Mutational analysis of a minibinder designed against EngB

The starting design is a 63-residue minibinder modelled against the probable GTP-binding protein EngB from Aquificota. Its N-terminal loop lies across target helices, while its first two helices meet a neighbouring surface of loops and helix. Every structure and binding effect described here is predicted by computation, not measured.

Target sequence: MSGRKEGVVFVGSFRENFPEDNRKHVVFVGRSNVGKSSLINMLVGRKVAHVSKEPGRTRAINFFLWNDELYLVDVPGYGYAKVSGEERERWRLMMEKYFTQCREKIQWVFLLIDSQVGPTPLDRSMIEFLSSLNIPYVFVLTKEDKADQKEKEKTIKELSLLSKAPIVITSAKEGKGKKELLKFLKVE

Starting design: MSSFRFSKNAREMIEWFAENGEKNPEALDVYIEDLAELLGNPDDFTEEELASIRELYERFRRQ

Predicted complex (target, then binder):
Amino acid sequence: MSGRKEGVVFVGSFRENFPEDNRKHVVFVGRSNVGKSSLINMLVGRKVAHVSKEPGRTRAINFFLWNDELYLVDVPGYGYAKVSGEERERWRLMMEKYFTQCREKIQWVFLLIDSQVGPTPLDRSMIEFLSSLNIPYVFVLTKEDKADQKEKEKTIKELSLLSKAPIVITSAKEGKGKKELLKFLKVE
Amino acid sequence: MSSFRFSKNAREMIEWFAENGEKNPEALDVYIEDLAELLGNPDDFTEEELASIRELYERFRRQ
Repeated sequence: MSGRKEGVVFVGSFRENFPEDNRKHVVFVGRSNVGKSSLINMLVGRKVAHVSKEPGRTRAINFFLWNDELYLVDVPGYGYAKVSGEERERWRLMMEKYFTQCREKIQWVFLLIDSQVGPTPLDRSMIEFLSSLNIPYVFVLTKEDKADQKEKEKTIKELSLLSKAPIVITSAKEGKGKKELLKFLKVE
Repeated sequence: MSSFRFSKNAREMIEWFAENGEKNPEALDVYIEDLAELLGNPDDFTEEELASIRELYERFRRQ
């Protein structure tokens, strides 16, 4: 019995020189405060997303090894208001480098959208970027518990007009949608 | 060049915020953060576009 056959292990924080092995990536992307850390923690069953803090550094891409089989990749959120112009440019370059260098390993991008707010133009820019690189993605609606029925229906309609990508509805607070998301973590 | 920039379709973005800021007042805090991000990337936009983005930002903050 291996004591490491299941679970999640923090691998590291990277701005470049990303892990070079052949494991697939499932990438979490979205605007700041969309609930990305809560979703990751719900999915893996414990608090791991908070270990990504790097003293003296503002932004890096965090890699978690899932069941020794694939990487969960946590990309810093866009739209984070309290960063310098230099930090914004570094974030942009880092993100472009990751997606271009690791493109062939990306199995799915989970593009998180707040159920109550719906996709904003920043989210649309991300959709265009992923599409331009032919990177497959899934819309993951977060905070479903905060949205009324009308808000959810509006958000789903807007997303369907933007893309034919799958939509998964989740609430990290209520544990909703975990089983559906886990289906996307299967290694082919 | 596969760069991630917000400048593509800037007019559509500005119109979107103007319309949705009126229709979705509960989302204004999110829209304000997004507009601040756009203003933080001035090289992505023309001066005319930046002026429009700034006007929306100030309008939404007054609410």

In the binder's N-terminal loop, Phe4 rests in a largely hydrophobic patch that includes target Trp91, Met95, Met126 and Phe129, and Phe6 lies against target Leu122 and Ser125. Met13, Trp16 and Phe17 of binder helix 1 gather around target Pro121. The binder's Glu33, Asp34, Glu37 and Asp44 form salt bridges with target arginines.

The first candidate changes binder Asn41 to Phe and scores far below the starting design. This loop asparagine hydrogen-bonds to target Arg92, which a phenyl ring cannot do. The candidate cannot be placed reliably on the target, however, so the cause is uncertain. The starting sequence remains the working design.

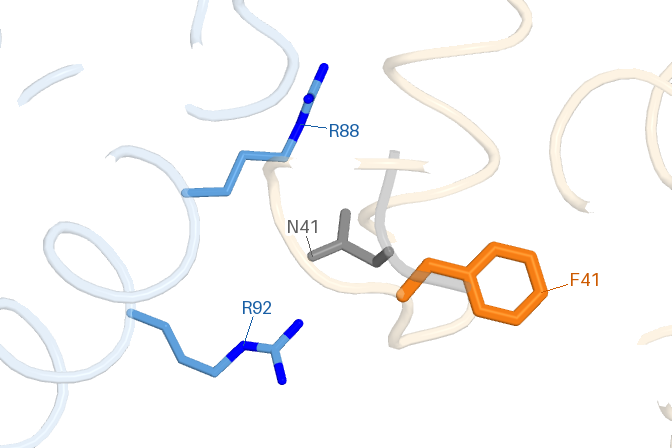
Asn41 to Phe, overlaid on the earlier pose, with the old side chain in gray, the new one in orange, and target Arg88 and Arg92 in blue. Here and below, any dashes link polar atoms that lie close in one sampled model; only those that persist from model to model count as bonds in the text.

Ala27 to His, in the loop before binder helix 2, is expected to enhance affinity. Alanine touches only target Val117. Histidine keeps that contact, lies against target Gln116 and hydrogen-bonds to its backbone, so its greater reach and polar ring probably explain the gain. His27 enters the working design.

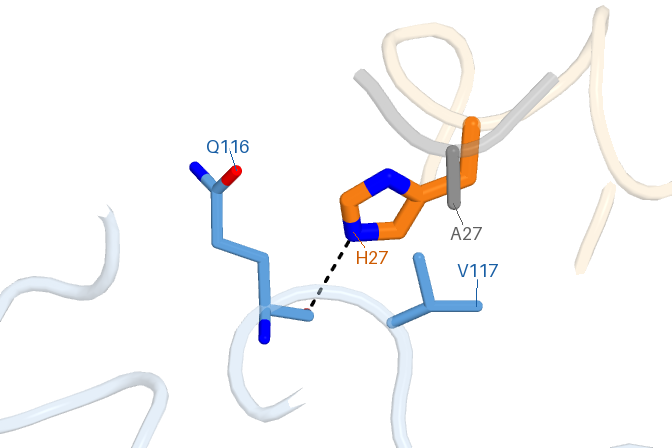
Ala27 to His, with target Gln116 and Val117.

Combining Phe6 to Gln with Val30 to Gln gives a candidate predicted to bind far worse. In helix 2, Gln30 retains valine's packing against target Arg31 and Val117. Gln6 only grazes target Leu122 and Ser125, and the backbone hydrogen bond that Phe6 makes to Ser125 is gone. Loss of the ring is the likelier cause, although neither mutation is tested alone.

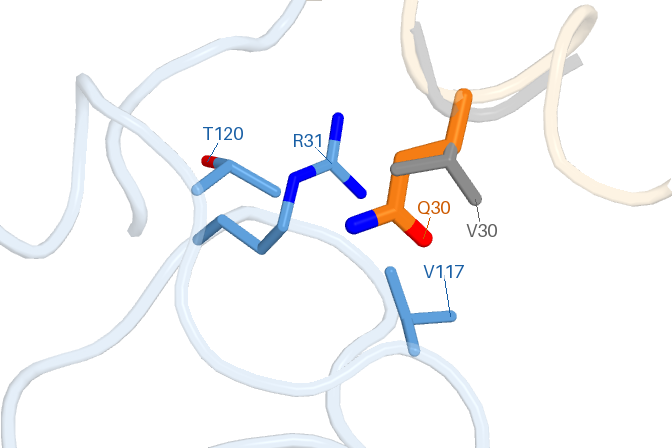
Val30 to Gln, with target Arg31, Val117 and Thr120.

Phe6 to Tyr together with Phe17 to Tyr comes out ahead in the prediction. Tyr6 still lies against target Leu122 and Ser125, though without the backbone hydrogen bond, and Tyr17 still meets target Pro121. Aromatic packing is thus preserved, but no new contact explains the gain or assigns it to either tyrosine. Both are carried forward.

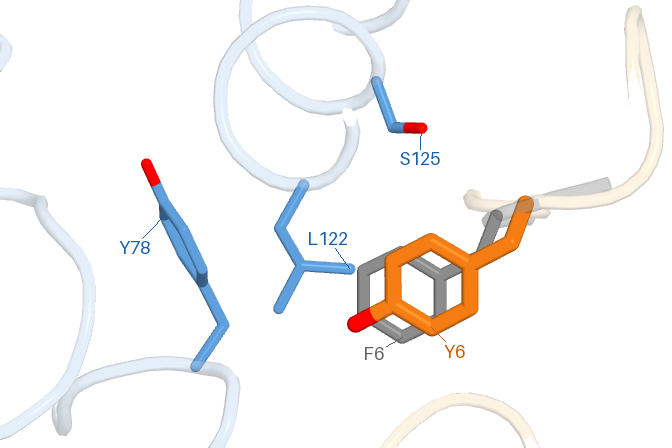
Phe6 to Tyr, with target Tyr78, Leu122 and Ser125.

The next candidate pairs Ser7 to Gly with Asn41 to Phe and scores above the working design. Binder position 7 has no stable target contact before or after. Phe41 exchanges the hydrogen bond to target Arg92 for packing against Arg88, Trp91 and Arg92, and binder Glu37 gains a hydrogen bond to the backbone of target Gly79. A ring can suit tryptophan and the long side chains of arginines, yet the same mutation fares very poorly in the starting design. Glycine's flexibility, or the mutations adopted in between, may allow it to fit here. Gly7 and Phe41 are both kept.

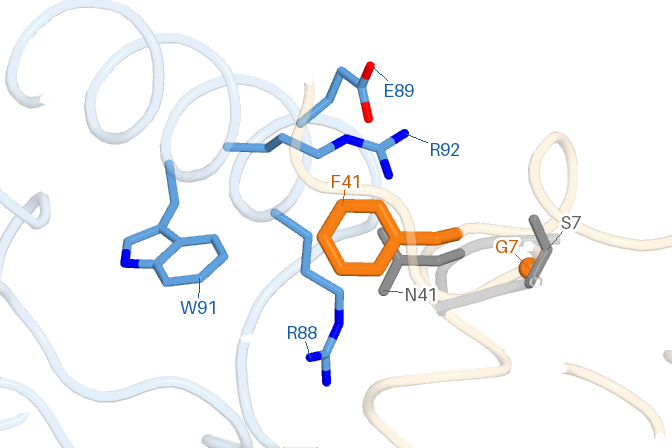
Asn41 to Phe and Ser7 to Gly, with target Arg88, Glu89, Trp91 and Arg92.

Glu22 to Lys with His27 to Leu leaves predicted affinity about the same. Position 22, in helix 1, does not steadily engage the target with either charge. Leu27 keeps the contact with target Val117 but loses those with Gln116, suggesting that a side chain larger than alanine may matter as much as the hydrogen bond. Neither mutation is adopted.

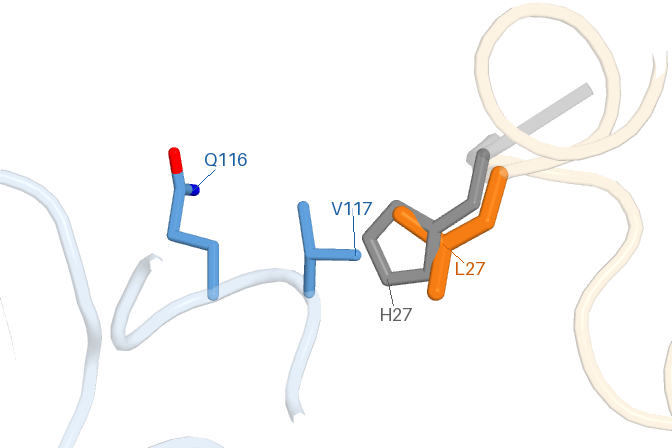
His27 to Leu, with target Gln116 and Val117.

Asp34 to Glu, in helix 2, comes out roughly level in the prediction. The longer acid preserves the salt bridge to target Arg31, the hydrogen bond to Thr120 and the contact with Leu122. It adds packing against Arg31, perhaps offset by the loss of binder Val30's backbone hydrogen bond to that arginine. Asp34 stays.

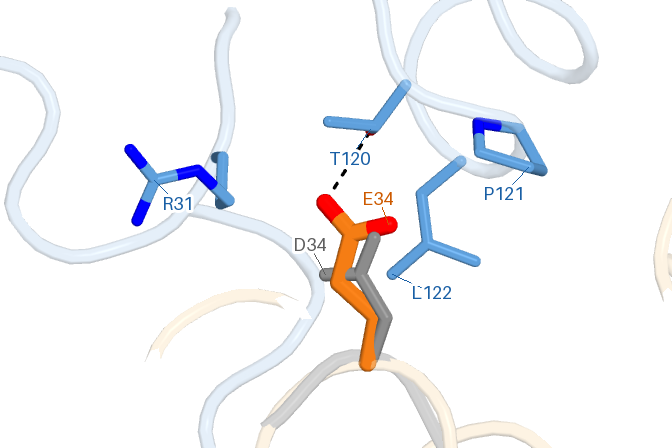
Asp34 to Glu, with target Arg31, Thr120, Pro121 and Leu122.

Tyr6 to Ile plus Glu33 to Thr is expected to reduce affinity greatly. Ile6 reaches target Leu122 but no longer Ser125, while the short, neutral Thr33 gives up the salt bridge to target Arg31 and merely brushes it and Gly79. Binder Phe4 and Leu38 also lose contact with target Met95 and Leu122, respectively. Either mutation could be responsible, and both are discarded.

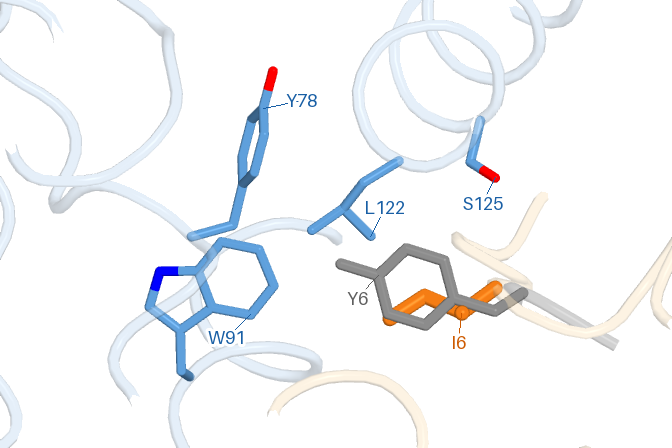
Tyr6 to Ile, with target Tyr78, Trp91, Leu122 and Ser125.

With Arg5 to Asp in the N-terminal loop, the binder is predicted to bind about as well as before. Arg5 lies against target Arg92 despite their like charges, whereas Asp5 hardly reaches it and forms no salt bridge. Relief of repulsion may balance the lost packing. The working design retains Arg5.

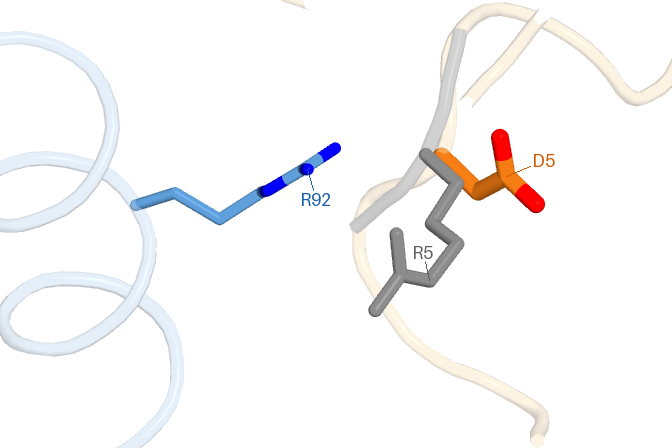
Arg5 to Asp, with target Arg92.

A candidate carrying Ser3 to Gln and Glu37 to Lys comes out far behind in the prediction. Ser3 only skims target Glu96 and Phe129, but Glu37 in helix 2 pairs with target Arg88, hydrogen-bonds to the Gly79 backbone and touches Leu122. Charge reversal beside Arg88 is a plausible cause, though the model yields no dependable placement in which to check it. The pair is dropped.

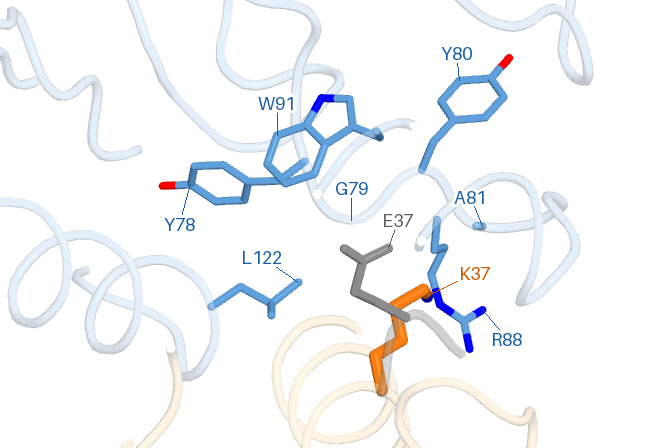
Glu37 to Lys, with target Gly79, Arg88, Trp91, Leu122 and nearby residues.

Phe4 to Val scores about level with the working design. Valine keeps contact with target Trp91, Met126 and Phe129 and the backbone hydrogen bond to Arg92, but loses the remaining interactions, including those with Met95, Glu96 and Ser125. Binder Ser3 gains contact with target Glu96, while Ser2 leaves target Leu133. A smaller hydrophobic residue apparently suffices here, but Phe4 is retained.

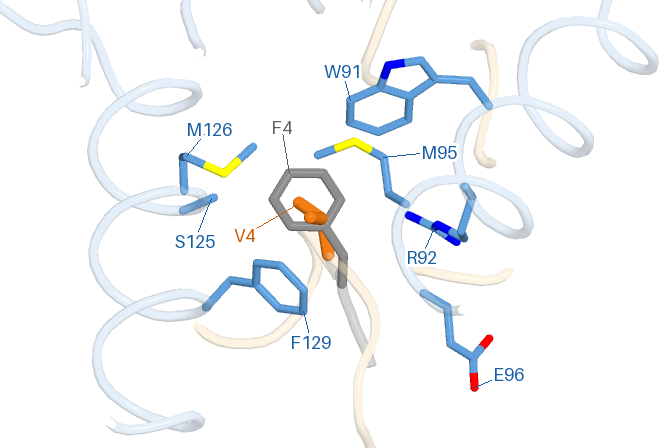
Phe4 to Val, with target Trp91, Arg92, Met95, Glu96, Ser125, Met126 and Phe129.

Tyr31 to Asn, in helix 2, is expected to reduce affinity. Tyrosine makes only glancing contact with target Thr120 and asparagine makes none that persists, so the interface explains little. The ring may support the binder's own fold, and asparagine is generally less favourable in helices. Tyr31 stays.

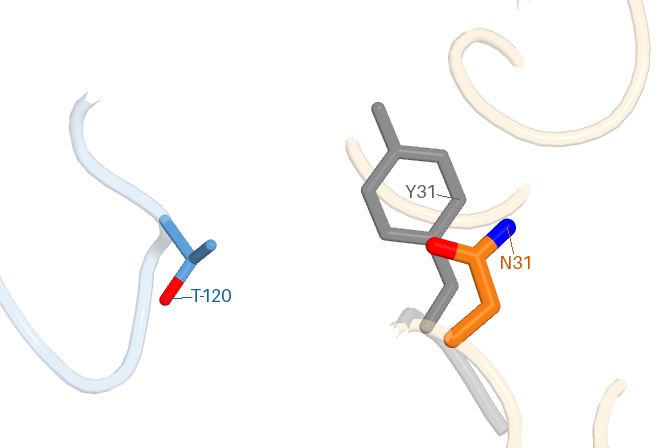
Tyr31 to Asn, with target Thr120.

Changing Phe41 to Lys gives a candidate predicted to bind worse. Lysine still touches target Arg88 but loses Trp91 and brings a positive charge close to Arg92. Binder Glu37 also loses its hydrogen bond to target Gly79. Reduced packing and repulsion probably both contribute, and Phe41 is kept.

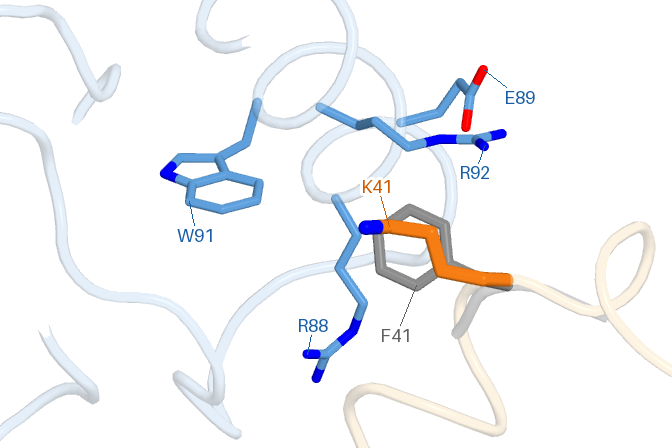
Phe41 to Lys, with target Arg88, Glu89, Trp91 and Arg92.

Tyr6 to Glu with Lys8 to Met scores far below the working design. Neither new residue holds a steady contact, whereas Tyr6 rests on target Leu122 and Ser125 and Lys8 grazes target Glu128. The binder shifts position: its Ser2 leaves target Leu133, and its Phe4 loses target Met95 and the backbone hydrogen bond to Arg92. Replacing a ring with a charge beside a leucine is the likelier cause. Neither mutation is retained.

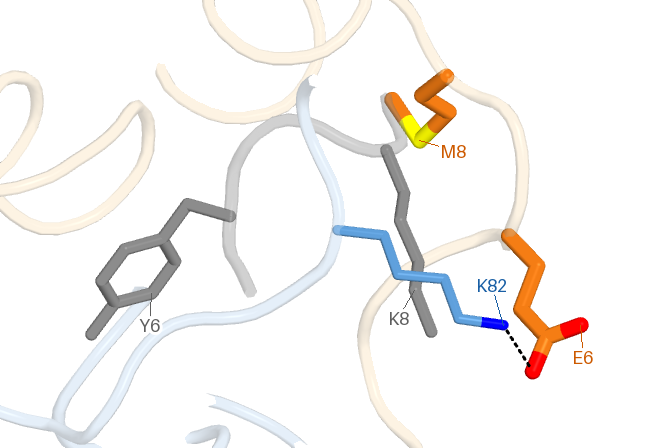
Tyr6 to Glu and Lys8 to Met, with the earlier binder overlaid on the new pose and target Lys82 shown.

Trp16 to Phe combined with Tyr17 to Arg comes out far behind in the prediction. In the working design both helix 1 rings contact target Pro121, and Trp16 also meets Thr120. Aromatic faces pack well against proline, so shrinking one and replacing the other with a charged chain may undo that fit. The candidate's placement is too uncertain to confirm this, and it is set aside.

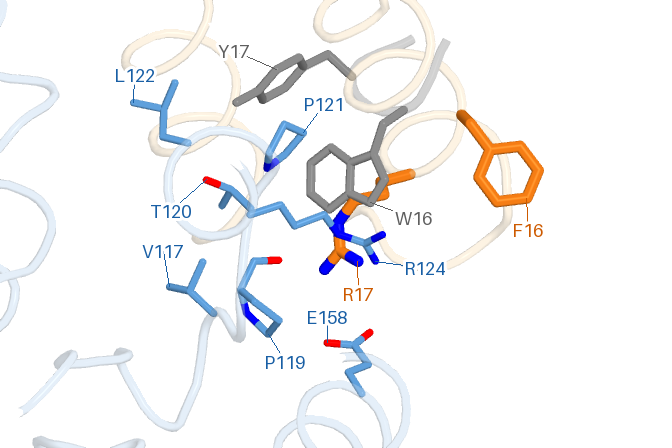
Trp16 to Phe and Tyr17 to Arg, overlaid on the earlier pose, with target residues including Thr120, Pro121 and Arg124.

The best design overall carries Phe6 to Tyr, Ser7 to Gly, Phe17 to Tyr, Ala27 to His and Asn41 to Phe. It is predicted to bind far better than the starting design, and its interface is modelled with confidence.

Final design: MSSFRYGKNAREMIEWYAENGEKNPEHLDVYIEDLAELLGFPDDFTEEELASIRELYERFRRQ

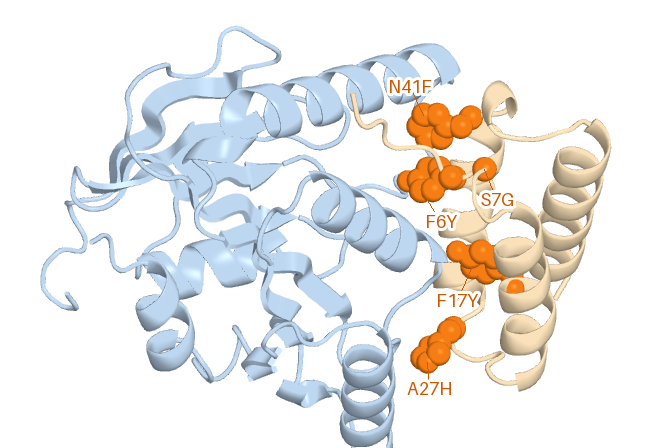
The final complex, with the target in pale blue, the binder in pale orange and the side chains that differ from the start as orange spheres.

Against this target, the predictions favour aromatic residues at binder position 6, beside target Leu122 and Ser125, and at positions 16 and 17, around target Pro121. They also favour acids at positions 33, 34 and 37, facing target Arg31 and Arg88, with Asp or Glu serving at 34. Most of this evidence comes from paired mutations. Position 4 accepts Phe or Val, and position 27 does better with His than Ala, with Leu apparently comparable. Phe suits position 41 in a background containing Gly7, His27 and the new tyrosines, but not in the starting sequence. The predictions argue against removing the ring at position 6, replacing Tyr31 with Asn, or placing lysine at position 37 or 41 beside the target's arginines.